The target is the Rho GTPase-activating protein gacX from Dictyostelium discoideum: STVEEVNIPLFLHNGFKYIIQHGLGIEGIFRIAGTKDKVKQLQMQLDKGENIDYDASKVDPVDLADLMKIYFRELPDCLLQSDQYDHFISLLTLDRLGQIQKLRELVSSLRPENREMLKQLIWFLGRIAVNSTTNKMSEENLGLVWGPNLLWKGGKAVSTTDMMELMAGAGKIKLIVTLLIEEQEHVF

The starting binder is an antibody Fv: VH: QVQLVQSGAEVKKPGASVKVSCKASGYTFTSYYMHWVRQAPGQGLEWMGTIYPSDSYDVYNEKFKGKATMTSDTSASTAYMELSSLRSDDTAVYYCARGYDDYDAWFDYWGQGTTVTVSS VL: DIVMTQSPSTLSASVGDRVTITCKADENIDSWLAWYQQKPGKAPKLLISDASKLQSGVPSRFSGSGSGTEFTLTISSLQPDDFATYFCQQYNSIPWTFGQGTKLEIK

Folding the sequences together gives this model.
């Protein structure tokens, strides 16, 4: 049989595992601000190509959560691909069934590396949402937090001006990411 | 013109509650964090907590858990903070302050403050 | 909680003076520090973020420097409008904490 190559960064793969083990019960995971100097130190390790042993270093899952968001925010282009922004936003004019069908089409048209990374991220966010009675991070709350990190106009890394544009569309992007998490069985 | 306009001064007896309002204008209320900061007479500033109006997500300074309750009404562009079981050491000026996001927690616009006086 | 300590507590100066206010953190906060100005009966006003980034509309005579645990706010040529209380605030980790303030008084 064909062995599917995992085409996501090792730090994300191991990070998802670590947060599933240690972070599912943390109220506000991905929403609570981490300790910024510690997050910066982790980012510097990744930038140097160093492996991070999360267990040995006793990494705070909240700090790792911030590191993950920073990684996506700093991609050369957003994961959902900035040239698809209007297509994603427009699906919100459709009924639920049409939204799911259009979302499946948009996801299948993503570059293969982006689609695989999105699939694994959305699966991971679903694991957090299943525990929302404890961690208070429902699909909608995760959509709010992750939306600005996954889709924007303009194509370049987030800047102060780009943050203003992200805020203008934040509510619509939240709904798209919420739908991805809720309907992942039908989209991927 | 970003503006945060707070409700007027309150005089309360120990054991009472007070609800302070903060009406926002000049920006999209649901796109920014709202913080509450208190300043006791002749004292410095203490961050009390943060709410995100869009989904009512909140985080409290541990010191004020159980004392303060933050809420918002998105249709009125208004944030609220209720203080319960007031004591004389709750006497302070209470400010609302806007924050851009949860990572860069500096407060760019402030309400004028609401003086709450608790005396027997 | 990160303790922010300002010095001096009170500073007397004359118009035209160069004034320096110090803020020390008891833990590394890198550059995640803001400065505020507060006049009597008024809300604080943000002057500087990220230790040194001057906010829009703030006069260029204000500057900030420092990183790690020690930070300074400098007013290069004091003006009458600058007599106020100044606070530093860290936003490295929750809870966000403020220094106890430095009152700048006219001599």
């Amino acid at each position: 049989s064909t062995v599917e190559e995992v085409n996501i960064p090792l730090f994300l793969h191991n990070g998802f595992k670590y947060i599933i083990q240690h972070g599912l019960g943390i109220e506000g995971i991905f929403r609570i601000a981490g300790t910024k100097d510690k997050v910066k130190q982790l980012q510097m390790q990744l930038d140097k190509g160093e492996n991070i042993d999360y267990d040995a270093s006793k990494v705070d899952p909240v700090d790792l959560a911030d590191l993950m968001k920073i990684y996506f925010r700093e991609l050369p282009d957003c994961l959902l691909q900035s040239d698809q922004y209007d297509h994603f936003i427009s699906l919100l004019t459709l009924d639920r069934l049409g939204q799911i069908q259009k979302l499946r089409e948009l996801v299948s048209s993503l570059r293969p590396e982006n689609r695989e990374m999105l699939k694994q991220l959305i699966w991971f966010l679903g694991r957090i949402a299943v525990n929302s009675t404890t961690n208070k991070m429902s699909e909608e709350n995760l959509g709010l937090v992750w939306g600005p990190n996954l889709l924007w106009k303009g194509g370049k890394a987030v800047s102060t001006t780009d943050m203003m544009e992200l805020m203008a569309g934040a509510g619509k992007i939240k709904l798209i990411v919420t739908l991805l998490i809720e309907e992942q069985e039908h989209v991927f | 013109q970003v503006q945060l306009v707070q409700s007027g001064a309150e005089v309360k007896k120990p054991g009472a509650s007070v609800k302070v309002s903060c009406k926002a204008s000049g920006y999209t209320f649901t796109s920014y964090y709202m913080h509450w900061v208190r300043q006791a007479p002749g004292q410095g500033l203490e961050w009390m907590g943060t709410i995100y109006p869009s989904d009512s997500y909140d985080v409290y300074n541990e010191k004020f858990k159980g004392k303060a309750t933050m809420t918002s009404d998105t249709s009125a562009s208004t944030a609220y903070m209720e203080l319960s079981s007031l004591r004389s050491d709750d006497t302070a000026v209470y400010y609302c302050a806007r924050g851009y996001d949860d990572y860069d927690a500096w407060f760019d616009y402030w309400g004028q403050g609401t003086t709450v006086t608790v005396s027997s | 909680d990160i303790v922010m300590t300002q010095s001096p507590s009170t500073l007397s100066a004359s118009v035209g003076d160069r004034v320096t206010i110090t803020c020390k953190a008891d833990e590394n906060i890198d550059s995640w520090l803001a400065w505020y100005q507060q006049k009597p009966g008024k809300a604080p006003k943000l002057l500087i973020s990220d230790a040194s980034k001057l906010q829009s509309g703030v006069p260029s005579r204000f500057s900030g420097s420092g990183s790690g645990t020690e930070f300074t706010l400098t007013i290069s040529s004091l003006q009458p409008d600058d007599f106020a209380t100044y606070f530093c605030q860290q936003y490295n980790s929750i809870p966000w904490t403020f220094g106890q303030g430095t009152k700048l008084e006219i001599k």

The site centres on a gacX loop running from Arg31 to Thr35 and the helix after it, which carries Lys36, Asp37 and Lys40. Binder residues are marked HC (heavy chain) or LC (light chain) and numbered sequentially along each chain; unmarked residues are the target's. All structures and binding outcomes here come from computation, not measurement. Each mutant is made from and compared with the reference, the best design up to that point.

Q: What happens when LC W32E in CDR-L1 is combined with LC K53S in CDR-L2?

A: The mutant is predicted to bind far more weakly, and both edits are dropped. LC Trp32 rests against Lys36 in the reference, while LC Lys53 has no steady partner. The mutant has no reliable pose. Losing the ring beside Lys36 is the likelier cause, though the edits are not tested separately.

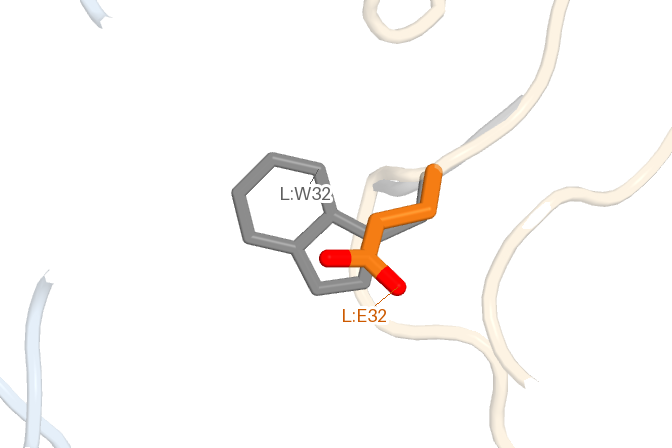
LC W32E, with the reference overlaid on the new pose and no target residue near enough to draw; close-ups show old side chains in gray, new ones in orange and target residues in blue. The close-ups each come from a single predicted structure, whose polar contacts are dashed; the text follows the consensus of the predictions, so the two can differ.

Q: How does HC Y52D in CDR-H2 fare together with LC W32Y?

A: The pair is predicted to bind slightly better and becomes the reference. HC Tyr52 lies against Arg31 and Leu144; the aspartate gives up Leu144 but forms a salt bridge with Arg31. LC Tyr32 keeps a ring on Lys36, and LC Asn92 gains a hydrogen bond to that lysine's backbone. The charge pairing plausibly helps, but neither edit can be credited alone.

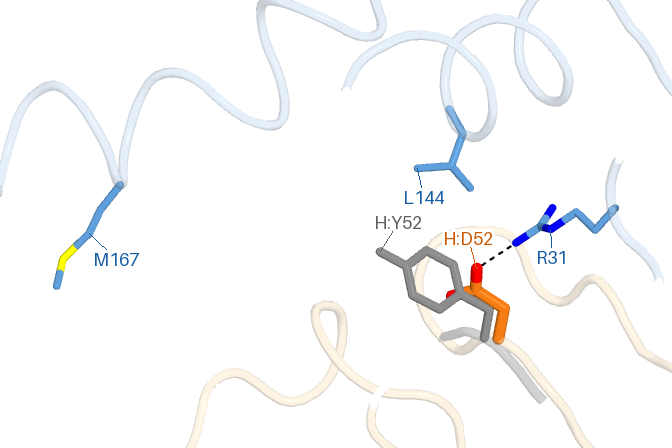
HC Y52D beside target Arg31, Leu144 and Met167.

Q: What does HC Y103R do in CDR-H3?

A: Predicted binding is about the same, so the tyrosine stays. HC Tyr103 hydrogen-bonds to both Asp66 and Lys69. Arginine makes a salt bridge with Asp66 but brings positive charge close to Lys69, and contacts around Lys36 rearrange. Attraction and repulsion may cancel.

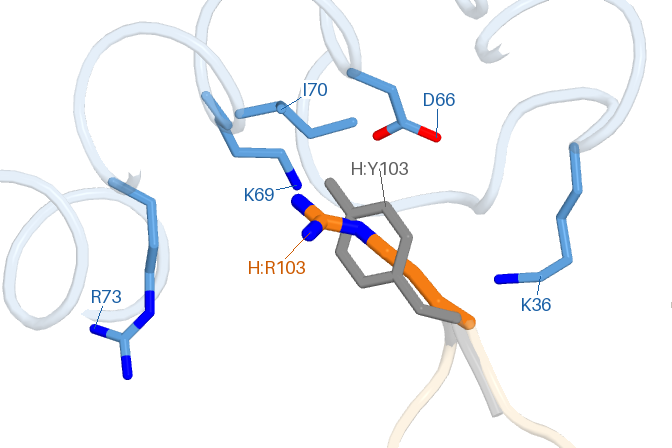
HC Y103R among target Lys36, Asp66, Lys69, Ile70 and Arg73.

Q: And HC D52Y, paired with LC Y32H?

A: This mutant is predicted to bind much worse and is set aside. It removes the carboxylate that pairs with Arg31, shrinks the ring on Lys36, and yields no trustworthy pose. Since the starting design tolerates HC Tyr52, suspicion falls on the histidine or on the combination.

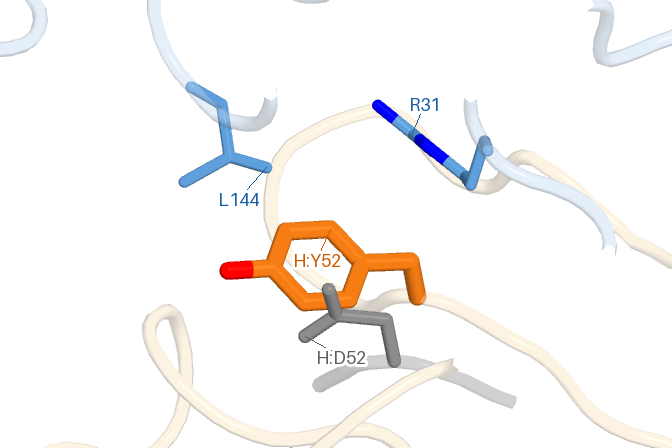
HC D52Y with target Arg31 and Leu144.

Q: What is the effect of LC S93M in CDR-L3?

A: Far weaker binding is predicted, and the serine is retained. LC Ser93 sits against Thr35, where a long methionine may not fit. Without a dependable pose for the mutant, crowding remains an inference.

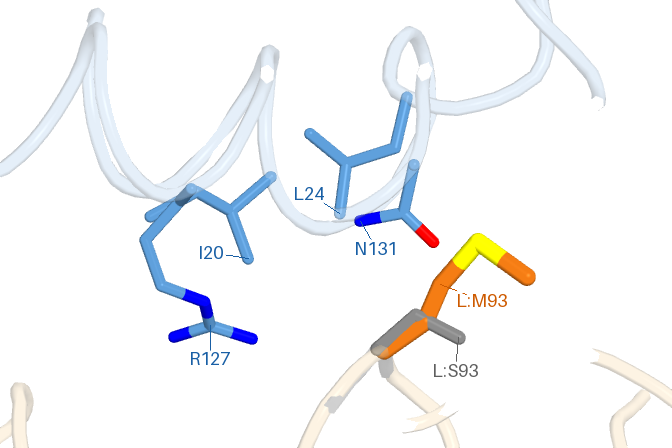
LC S93M, with the reference overlaid on the new pose, near target Ile20, Leu24, Arg127 and Asn131.

Q: How does HC V59N in CDR-H2 compare?

A: It is predicted to bind about as well as the reference and is not kept. Valine and asparagine both only graze Ile32. HC Lys65 gains a salt bridge to Glu27, while packing elsewhere is gained in some places and lost in others.

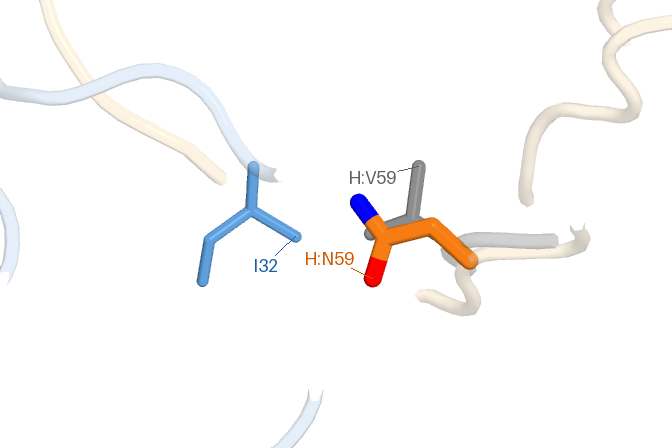
HC V59N next to target Ile32.

Q: What comes of LC Y32N?

A: The mutant is predicted to bind far more weakly, so LC Tyr32 remains. No convincing pose emerges. Asparagine is probably too short to replace the ring's contact with Lys36, whose long hydrocarbon stem makes a good packing surface.

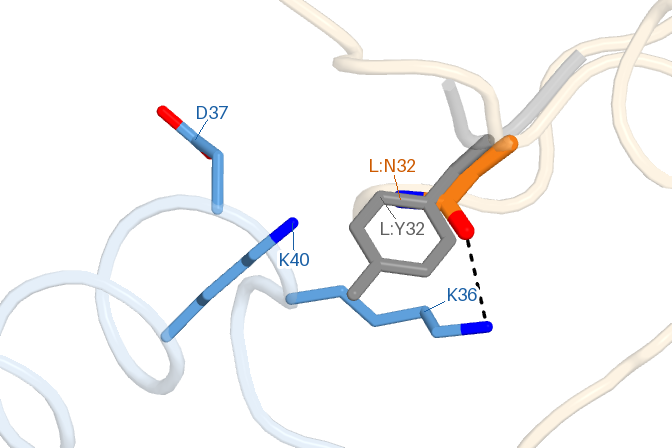
LC Y32N with target Lys36, Asp37 and Lys40.

Q: What about HC V59H?

A: This one is predicted to bind much more tightly and becomes the reference. Histidine packs against Ile32, which valine only brushes. The salt bridge from framework residue HC Lys65 to Glu27 appears again, but it also came with asparagine, to no net benefit. The ring's fuller contact with Ile32 is therefore the better explanation.

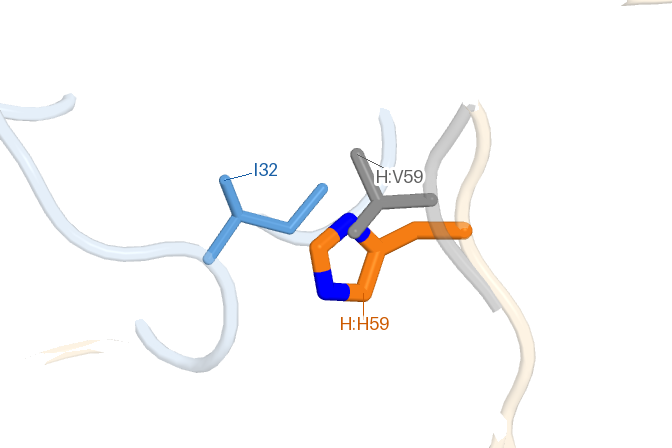
HC V59H next to target Ile32.

Q: How does LC Y32Q turn out?

A: Predicted binding hardly moves, and the reference stands. Glutamine still lies against Lys36, although the salt bridge from LC Asp30 to Lys40 and the hydrogen bond from HC Tyr103 to Lys69 are lost. Being one carbon longer than asparagine, it suggests that reach matters more here than aromaticity.

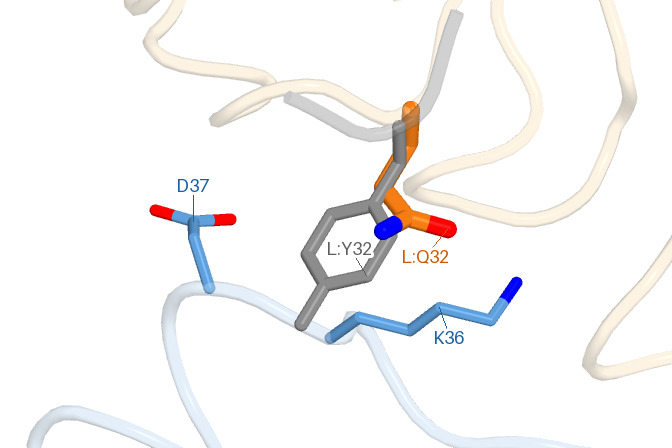
LC Y32Q with target Lys36 and Asp37.

Q: What does HC T50Y do in CDR-H2?

A: The mutant is predicted to bind about equally well and is not carried forward. HC Thr50 makes no steady target contact, and tyrosine just reaches Ile32. Hydrogen bonds shift elsewhere: LC Tyr32 gains one to Lys40, for example, while HC Tyr103 loses one to Asp66.

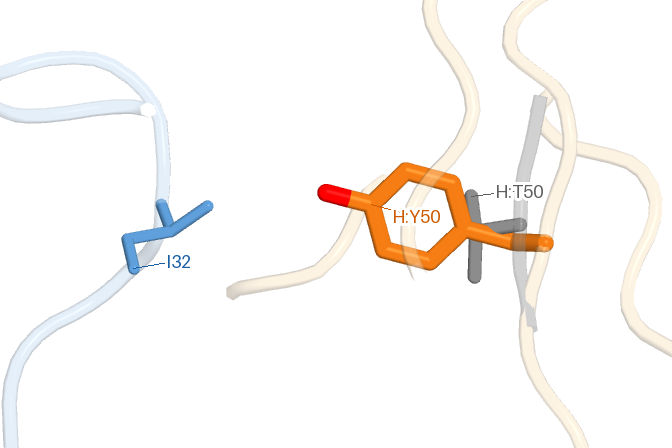
HC T50Y near target Ile32.

Q: And HC T50D?

A: Predicted binding is again essentially unchanged, so threonine stays. Like threonine, aspartate finds no steady partner on the target. It seems too short to pair with Arg31 from here.

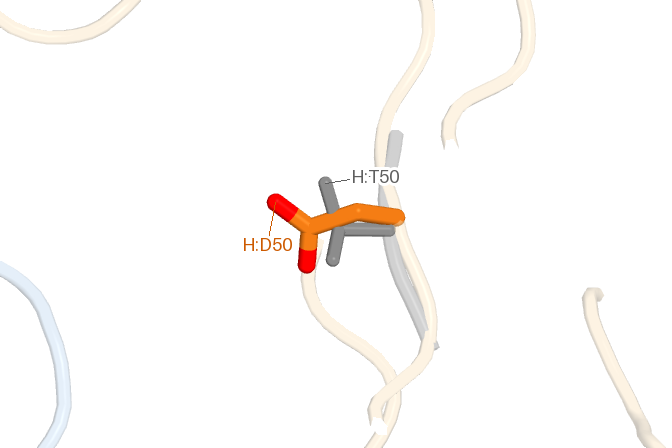
HC T50D, with no target residue near enough to draw.

Q: What follows from HC T50W?

A: It is predicted to bind more tightly and takes over as the reference. Tryptophan itself only skims Arg31 and Ile32, but HC Tyr57 now hydrogen-bonds to the Lys136 backbone and lies against Met137 and Asn141. The benefit may be indirect, with the bulky indole settling CDR-H2 against this second patch.

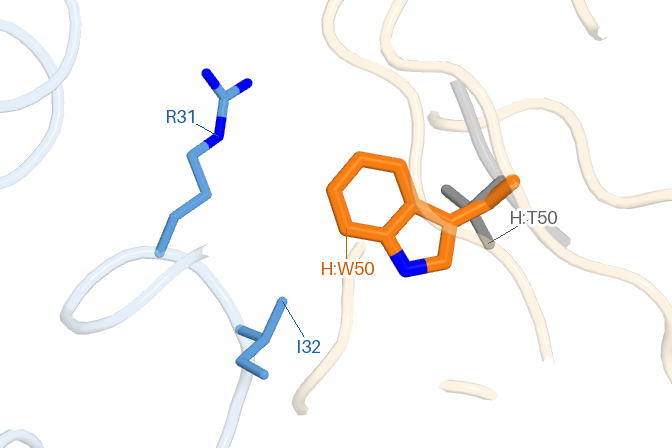
HC T50W beside target Arg31 and Ile32.

Q: What happens with HC Y57T in CDR-H2 plus LC N28R in CDR-L1?

A: The mutant is predicted to bind far worse, and neither edit is kept. In the reference, HC Tyr57 spans Arg31 and the Lys136 patch, while LC Asn28 hydrogen-bonds to Asp37. The mutant cannot be placed reliably. Threonine may lack the reach or arginine may not fit, and the effects cannot be separated.

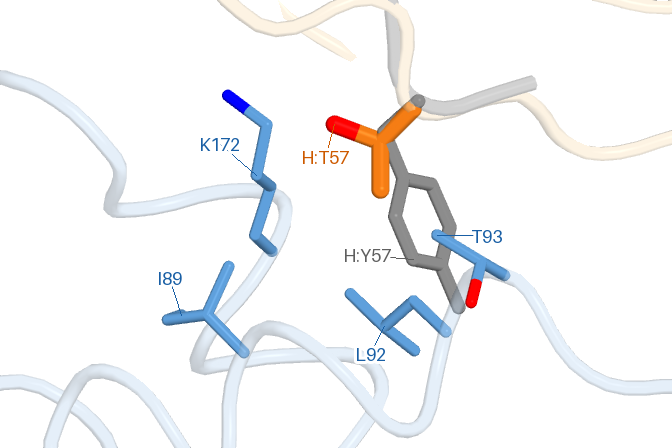
HC Y57T, with the reference overlaid on the new pose, near target Ile89, Leu92, Thr93 and Lys172.

Q: How does HC W50M fare?

A: It is predicted to bind more weakly, so tryptophan stays. Methionine loses the light contact with Arg31 and Ile32, and HC Tyr57 leaves Lys136, Met137 and Asn141, bonding to the Gly28 backbone instead. This reversal supports the idea that HC Trp50 helps position HC Tyr57.

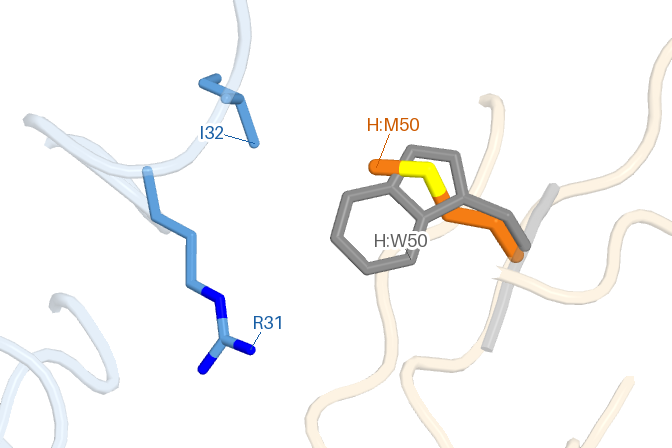
HC W50M beside target Arg31 and Ile32.

Q: Which design is best overall?

A: The one carrying HC T50W, HC Y52D, HC V59H and LC W32Y, which is predicted to bind far better than the start and has a confidently modelled interface.

Its sequence is: VH: QVQLVQSGAEVKKPGASVKVSCKASGYTFTSYYMHWVRQAPGQGLEWMGWIDPSDSYDHYNEKFKGKATMTSDTSASTAYMELSSLRSDDTAVYYCARGYDDYDAWFDYWGQGTTVTVSS VL: DIVMTQSPSTLSASVGDRVTITCKADENIDSYLAWYQQKPGKAPKLLISDASKLQSGVPSRFSGSGSGTEFTLTISSLQPDDFATYFCQQYNSIPWTFGQGTKLEIK

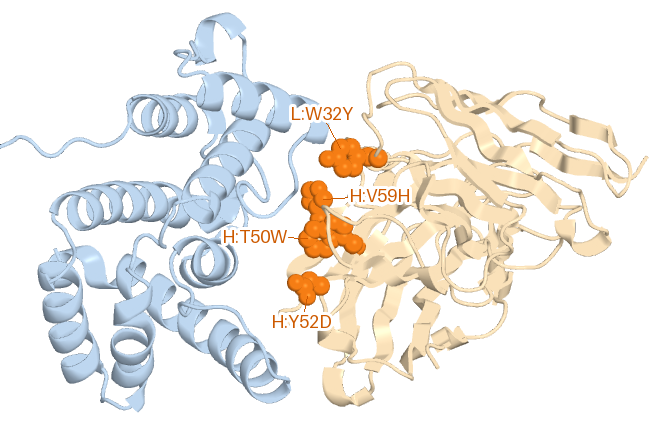
The final complex, with the target pale blue, the binder pale orange and side chains that differ from the start as orange spheres.

Q: What does this target want from a binder?

A: The predictions most clearly favor rings in CDR-H2: HC His59 against Ile32, and a bulky HC Trp50 that appears to help HC Tyr57 reach the Lys136 patch. The favored design also matches charges, with HC Asp52 and HC Asp55 on Arg31, HC Asp58 on Lys136, HC Lys65 on Glu27 and LC Asp30 on Lys40.

Around Lys36 and Asp37, it relies on hydrogen bonds from LC Asn28, LC Tyr91, LC Asn92 and HC Asp102, while HC Tyr103 extends to Asp66 and Lys69. LC position 32 does best with a neutral side chain long enough to lie along Lys36, such as tyrosine or glutamine, and LC position 93 with its small serine.

The predictions disfavor LC Asn32, LC Met93 and, relative to tryptophan, HC Met50. LC Glu32, LC His32, HC Thr57 and LC Arg28 also warrant caution, although each appears only alongside another edit.